The binder covered a surface of the Methanohalophilus dinitrogenase iron-molybdenum cofactor biosynthesis protein where strands and loops meet a helix. This patch offered exposed backbone, acidic side chains and a few hydrophobic ones.

Target sequence: MKICITSKNNTSDSEIETRFGRTPYFIIADTENGEFEAVGNPAAGATGGAGIQAAQEVAKMKADVLITGNVGPNAYEVLSTAGIEVVTTSGVSVKEAIEQYNNGTLGKVSGPTAKAHAGMGRGQGRGGKK

Starting nanobody (VHH): DVQLQASGGGSVQAGGSLRLSCVASQNVSDLIITGWYRQVPGSQRERVALILVDVKNYAGSVEGRFTISRDNAKNSIYLQMNNLKPEDSAVYYCRATENGKYWGQGTQVTVSS

Predicted starting complex, target first:
């Protein structure tokens, strides 16, 4: 299983980056080969379409799970089409986010969590916009 | 960097048990991925068991027979191998992954019929 986490820095102690498309780093934890790596996000500096570009990078890395904060509708469509499970958290380290995922305490997302170019709502309070 | 020292290999008859140990140079609780891999000559290393933060993961061929554990007080990762079979014969490697990739030296396990 390959877990991708958006992160403000390149270590397991780094805080989760809640803005998916502009994350400085993707952190990859892979249980098949025992890898834990940080990869810079080439989309972080994009003038537009950062969410789609970031989602394409995550799909190219063949992630099974994405742990992040907020995902726009276009990025979510790319991730969903690639069969990537999206789960959300905030205010924790990468290590803590993985622990929360292992315990089943992260909010699963079945649709986008942020409006395109609009304010961010964590966890969409009323249970699924679907 | 993490230094890993693996031990506990040896020869046993089928149905026997062995316990592999791997001592790490830093707190094993701080390591994101810790585990055991094995390699038969001419094959790639394969996952035997690992711990991702706090969850254990096993290869299907060893599930129910092998148990991975971590002892934070001793900075150690263990593999308890029960009901050993000849096909479990391999060089076993411990691994730790945190902001780098660390392997212990291998320890030979030989299971005779």
């Amino acid at each position: 299983m390959k877990i991708c986490i958006t992160s403000k820095n390149n270590t397991s102690d780094s805080e989760i980056e809640t803005r998916f498309g502009r994350t400085p780093y993707f952190i990859i934890a892979d249980t098949e080969n025992g890898e834990f790596e940080a990869v810079g996000n080439p989309a972080a500096g994009a003038t537009g379409g950062a969410g789609i570009q970031a989602a394409q990078e995550v799909a190219k890395m063949k992630a099974d799970v994405l742990i992040t904060g907020n995902v726009g509708p276009n990025a979510y469509e790319v991730l969903s089409t690639a069969g990537i499970e999206v789960v959300t958290t905030s205010g924790v380290s990468v290590k803590e986010a993985i622990e929360q995922y292992n315990n089943g305490t992260l909010g699963k997302v079945s649709g986008p969590t942020a409006k395109a170019h609009a304010g961010m709502g964590r966890g969409q309070g009323r249970g699924g916009k679907k | 960097d993490v230094q890993l020292q693996a031990s506990g290999g040896g020869s046993v008859q089928a149905g026997g048990s062995l316990r592999l140990s791997c001592v790490a140079s830093q707190n094993v609780s701080d390591l994101i991925i810790t585990g055991w891999y094995r390699q038969v000559p001419g094959s790639q290393r394969e996952r035997v068991a690992l711990i991702l933060v706090d969850v254990k993961n096993y290869a299907g061929s060893v599930e129910g027979r092998f148990t991975i554990s971590r002892d934070n007080a001793k900075n150690s990762i263990y593999l308890q191998m029960n009901n050993l079979k000849p096909e479990d014969s391999a060089v076993y490697y411990c691994r730790a992954t945190e902001n780098g990739k660390y392997w212990g030296q291998g320890t030979q396990v030989t299971v005779s019929s």

All structures and outcomes here were computed by a model, and none was measured. Numbering is sequential along each chain rather than following an antibody scheme. Each trial changed the binder and was compared with the incumbent, the best design up to that point.

## Trial 1: L50->F

L50, in CDR2, rested against target T31. With L50->F, the predicted chance of binding was about the same, and leucine stayed. The variant could not be placed reliably, leaving the ring's contacts unknown.

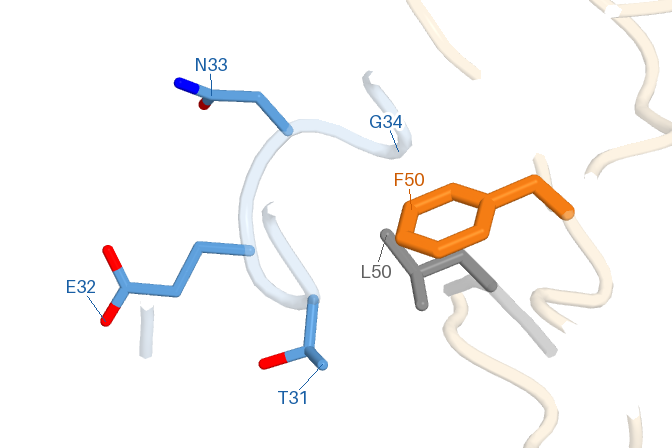
L50->F near target T31 to G34, with the old side chain gray, the new one orange and target residues blue. Here and below, any dashes link polar atoms that lie close in one sampled model; the discussion ignores those that don't recur across predictions.

## Trial 2: E98->I + N99->F

In CDR3, E98 hydrogen-bonded to target S12 and N99 lay against target T11. The model judged the double change less likely to bind. Its pose was uncertain, but these hydroxyl-bearing target residues may prefer polar partners.

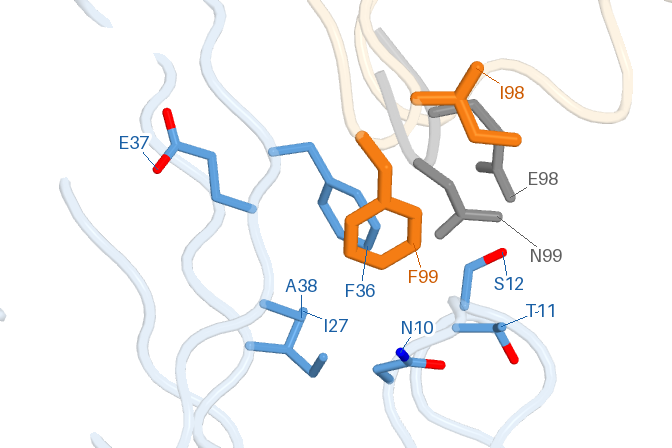
E98->I + N99->F beside target T11, S12 and F36.

## Trial 3: I33->R + K101->Y

CDR1's I33 touched target G34, while CDR3's K101 lay along target E35 and formed a salt bridge with it. Binding became less likely in the model. No dependable pose emerged; crowding at G34 or loss of the charge pair could have been responsible.

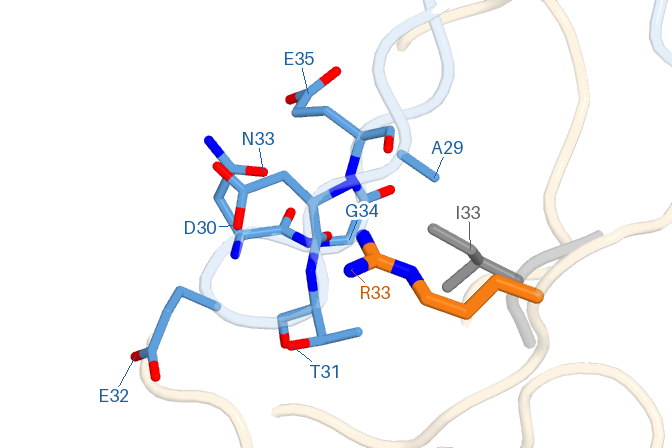
I33->R, overlaid on the earlier design's pose, near target A29 to E35.

## Trial 4: I33->Y + T97->A

I33 contacted target G34, and CDR3's T97 hydrogen-bonded to that glycine's backbone while touching target E35 and F36. This pair of changes lowered the predicted likelihood of binding. The new contacts were unresolved, though alanine lacks threonine's hydroxyl and tyrosine may have been too bulky.

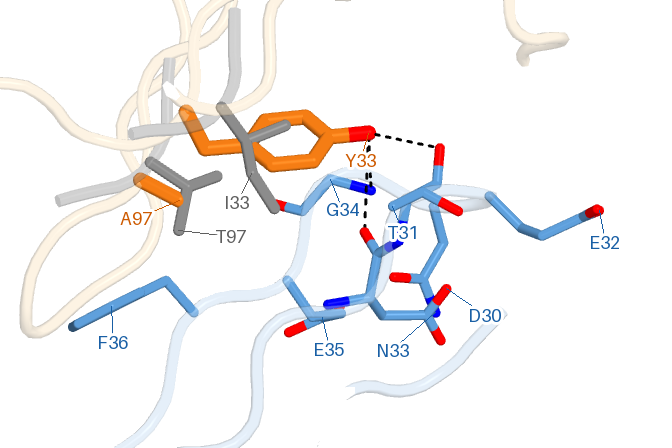
I33->Y + T97->A around target G34, E35 and F36.

## Trial 5: I33->N + D54->L

I33 sat on target G34; CDR2's D54 hydrogen-bonded to N102 of the target helix, close to the like-charged E99. The variant was less likely to bind, by the model. With no trustworthy pose, lost packing at 33 and a lost hydrogen bond at 54 remained only possible explanations.

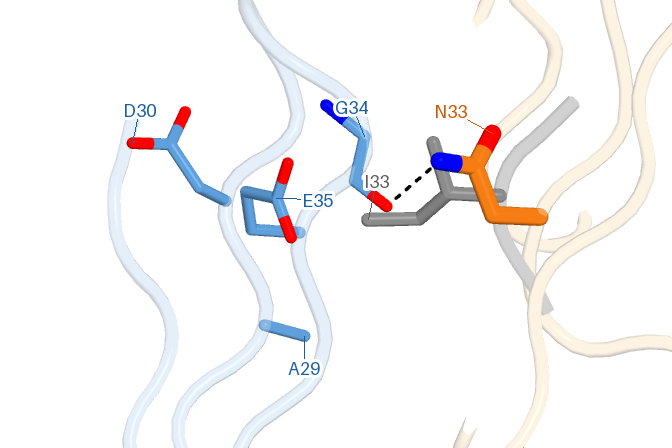
I33->N near target A29, D30, G34 and E35.

## Trial 6: N57->Y

N57, in CDR2, had no consistent contact with the target. N57->Y made predicted binding more likely and entered the incumbent. The tyrosine lay against target M1 and T31, and binder R95 gained a hydrogen bond to the target's N33 backbone. The ring probably reached surface that asparagine was too short to cover.

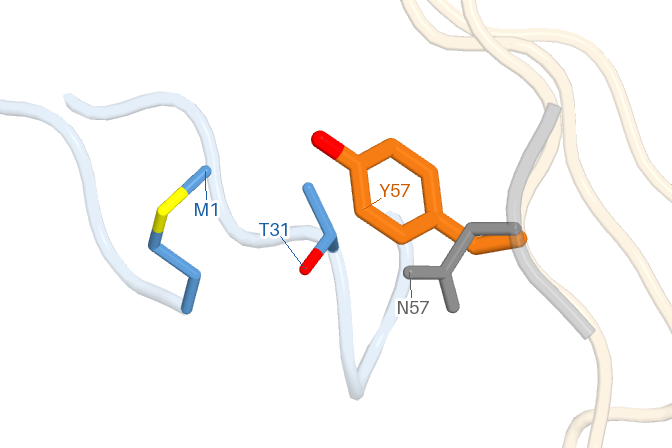
N57->Y with target M1 and T31.

## Trial 7: D54->H

D54 bonded to target N102 while sitting near the negative charge of target E99. Histidine left the design less likely to bind, according to the model. H54 touched and hydrogen-bonded to E99 but no longer bonded to N102, suggesting that the original bond mattered more than relief from repulsion.

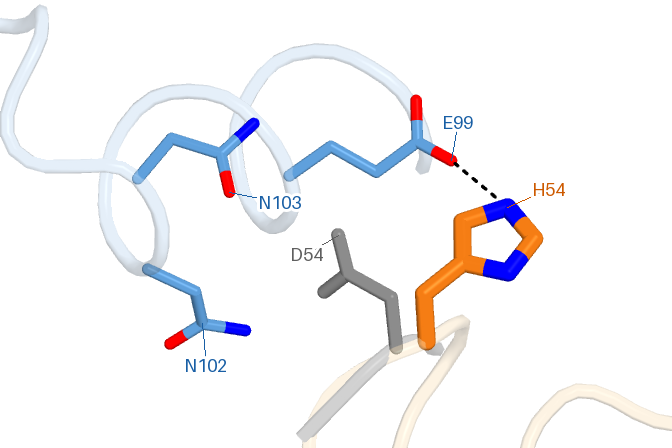
D54->H beside target E99, N102 and N103.

## Trial 8: I32->V + E98->D

CDR1's I32 touched target S12, F36 and K95, and E98 hydrogen-bonded to S12. The model rated the variant more likely to bind, and both changes were kept. V32 touched only F36, D98 retained the S12 bond, and binder R95 regained a bond to the target's G34 backbone. Binder Y37 lost its bond to G34, R47 its salt bridge to target E32, and K101 its packing against target E35. Shorter side chains may have let the loops settle, but the contacts did not clearly explain the gain.

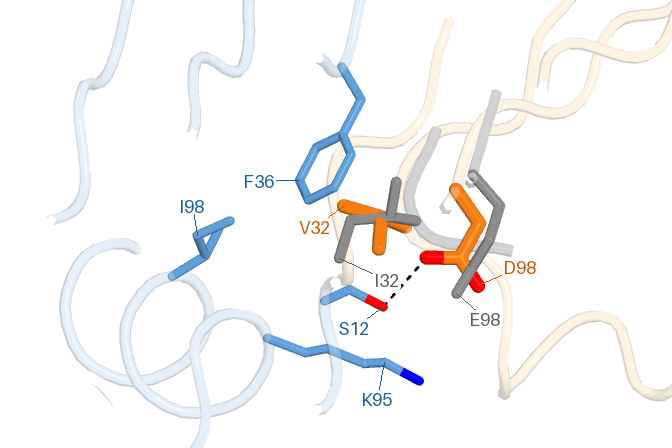
I32->V + E98->D among target S12, F36, K95 and I98.

## Trial 9: V55->K

V55, in CDR2, leaned on target N102. Lysine raised the modelled chance of binding and was carried forward. K55 kept that contact, and binder Y57 renewed its contact with target M1. A positive charge may have suited the acidic surroundings, although K55 formed no salt bridge.

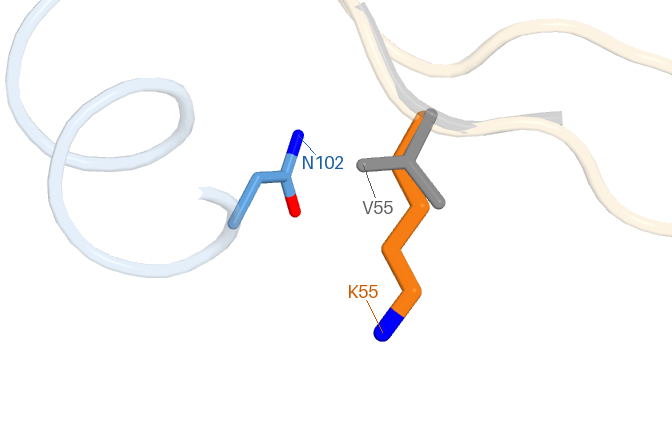
V55->K next to target N102.

## Trial 10: G100->R

G100, in CDR3, made no lasting target contact. G100->R was predicted to be less likely to bind. Arginine found no partner either, though binder D54 now touched target E99. The loop may have needed glycine's backbone freedom.

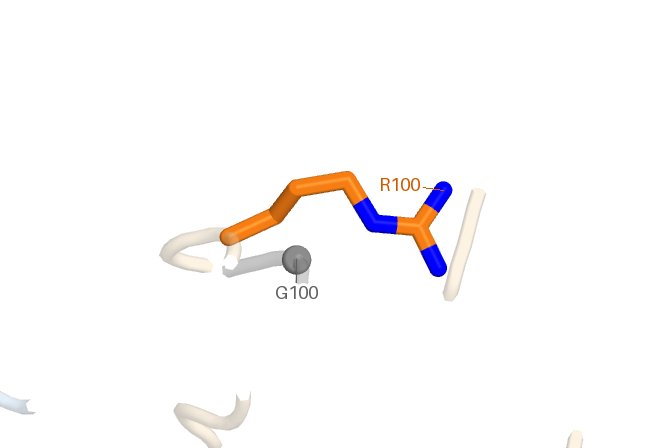
G100->R, with no target residue near enough to draw.

## Trial 11: L52->F

CDR2's L52 nestled against target T31 and I98, its backbone bonded to target N102. The computed likelihood of binding fell with phenylalanine. F52 kept those contacts and added target I3 and A29, but binder Y57 lost target M1. The larger ring perhaps disturbed neighboring packing.

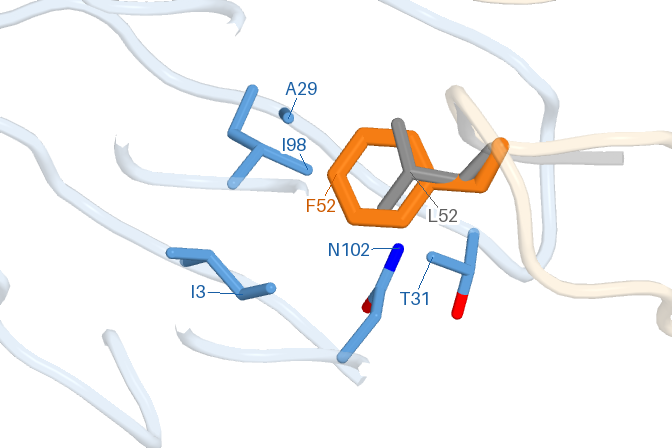
L52->F among target I3, A29, T31, I98 and N102.

## Trial 12: R95->H

R95, in CDR3, bonded to the target backbone at N33 and G34 and formed a salt bridge with E35. Histidine was about as likely to bind in the model, so the incumbent stood. Only the G34 bond survived, suggesting that the salt bridge was dispensable.

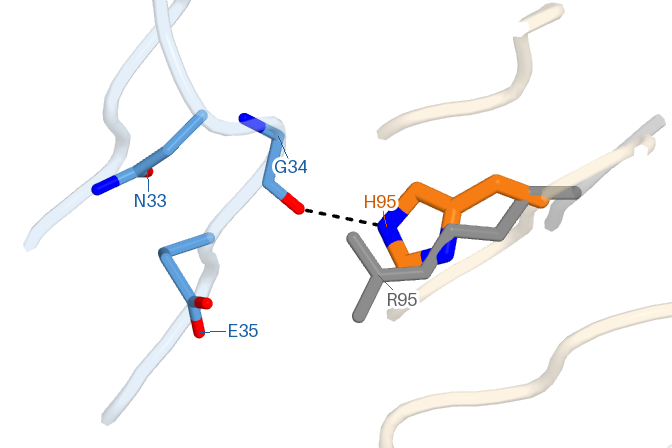
R95->H by target N33, G34 and E35.

## Trial 13: R95->T

The same arginine, engaging target N33, G34 and E35, became threonine. Predicted binding was essentially unchanged, and R95 stayed. T95 had no stable contact, but binder Y37 and K101 gained bonds to the target backbone at E32 and N33 respectively, which may have compensated.

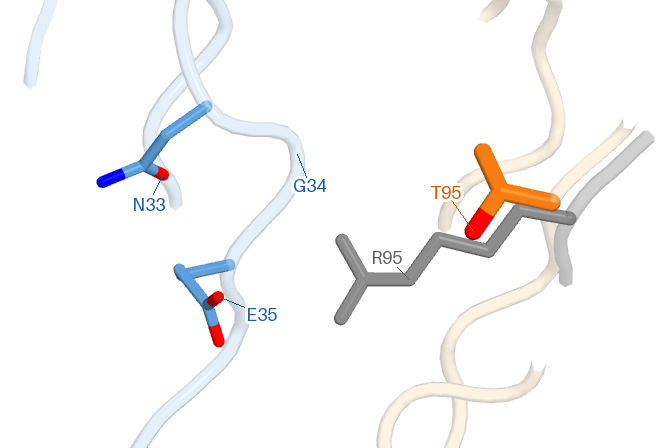
R95->T by target N33, G34 and E35.

## Trial 14: D98->I + K101->Y

D98 hydrogen-bonded to target S12, and K101 paired with the charge of target E35. Replacing both made binding far less likely, by the model. The isoleucine only grazed S12, Y101 touched and hydrogen-bonded to E35, and binder Y57 lost target M1. Giving up the S12 bond and the salt bridge was probably costly, though their shares could not be separated.

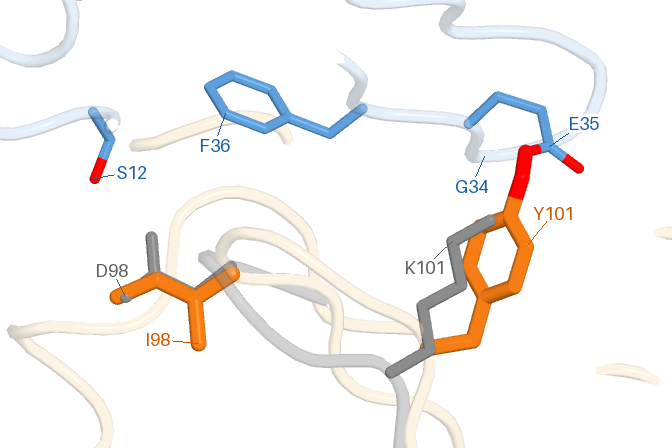
D98->I + K101->Y near target S12, E35 and F36.

## Trial 15: D54->E + Y57->M

In this incumbent, D54 bonded to target N102 and N103 near E99, and Y57 covered target M1 and T31. The model found the variant less likely to bind. E54 merely rested on E99, and M57 made no regular contact. Binder I33 reached target A29, but binder Y37, R47 and K101 lost interactions with target N33, E32 and E35. Either change could have loosened the interface.

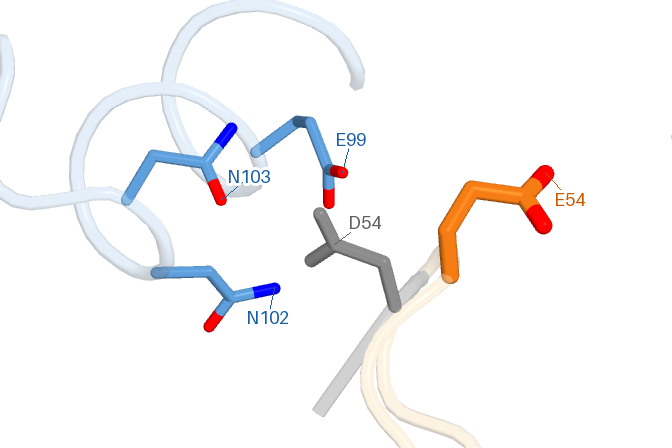
D54->E beside target E99, N102 and N103.

## Trial 16: N99->L

N99 lay against target T11. With leucine, the prospect of binding declined in the model. L99 did not hold that contact, consistent with a preference for a polar side chain here.

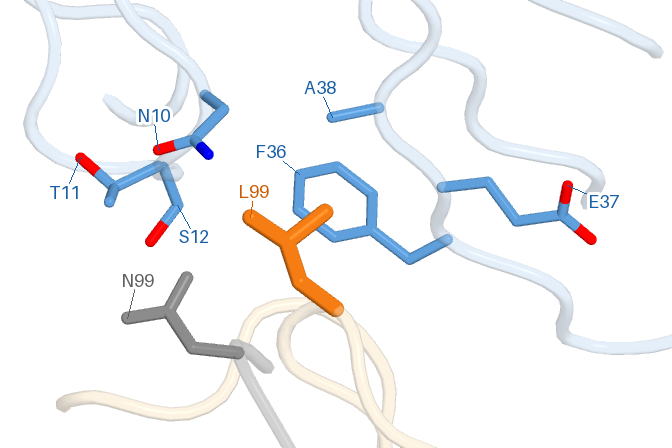
N99->L near target N10, T11 and S12.

## Trial 17: L31->F + I33->H

In CDR1, L31 brushed target K95 and I33 rested on target G34. The predicted likelihood of binding dropped sharply. F31 still only skimmed K95, while H33 kept the G34 contact, bonded to its backbone and reached target A29. Binder Y57 lost target M1. These contacts did not explain so large a drop.

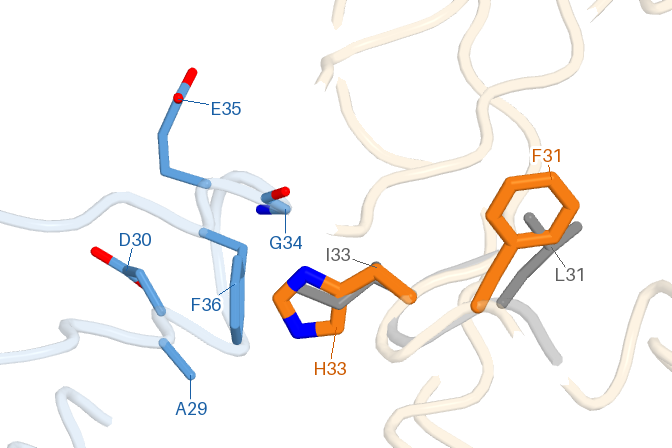
L31->F + I33->H with target A29, G34 and F36.

## Trial 18: K56->P

K56, in CDR2, had no persistent target contact. K56->P was more likely to bind, by the model, and was retained. Proline had no steady contact either, but binder L52 reached target A29, while T97 lost its bond to the target's G34 backbone. Proline may have stiffened CDR2 in a suitable shape.

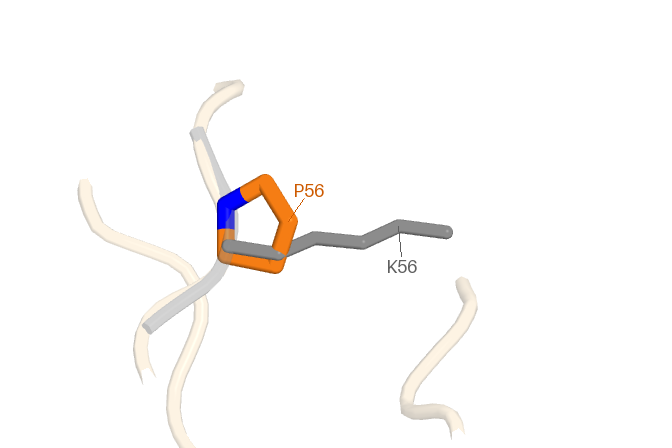
K56->P, with no target residue within drawing range.

## The final design and the target's preferences

The best design carried I32->V + V55->K + K56->P + N57->Y + E98->D. By the model, it was far more likely to bind than the start, and its interface was predicted with confidence.

Final sequence: DVQLQASGGGSVQAGGSLRLSCVASQNVSDLVITGWYRQVPGSQRERVALILVDKPYYAGSVEGRFTISRDNAKNSIYLQMNNLKPEDSAVYYCRATDNGKYWGQGTQVTVSS

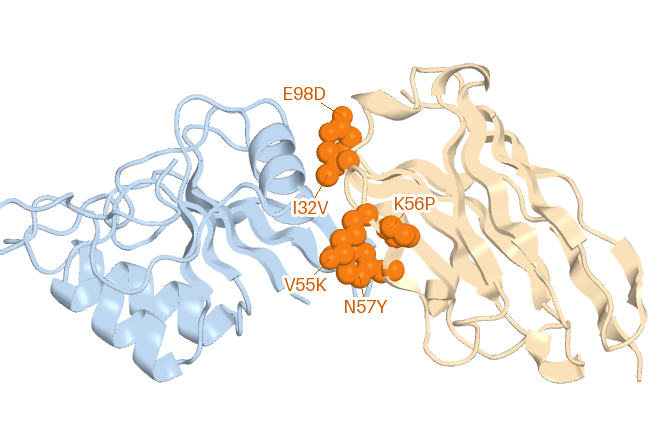
The final complex, with the target pale blue, the binder pale orange and side chains differing from the start as orange spheres.

The predictions favored a CDR2 with aliphatic L50, L52 and V53 over the patch around target T31 and I98, and an aromatic Y57 reaching target M1 and T31. Aspartate at 54 supplied a hydrogen bond to target N102 despite the nearby E99, with lysine preferred at 55 and proline at 56.

In CDR1, compact hydrophobic V32 and I33 covered target F36 and G34, while the backbone of S29 and D30 bonded to target K95. Framework Y37 and R47 bonded to the target's loop backbone. The favored CDR3 was polar, with T97 on target F36, D98 on S12, N99 on T11 and a positive K101 opposite E35. Position 95 tolerated histidine or threonine.

The predictions argued against phenylalanine at binder position 52, histidine at 54, leucine at 99 and arginine at 100. Replacing I33 or K101, or putting isoleucine at 98, also fared poorly, although these were tested only alongside other changes. Overall, the model favored modest bulk where the binder already fitted closely, polar partners for the target's polar groups, and an aromatic ring extending the contact to target M1.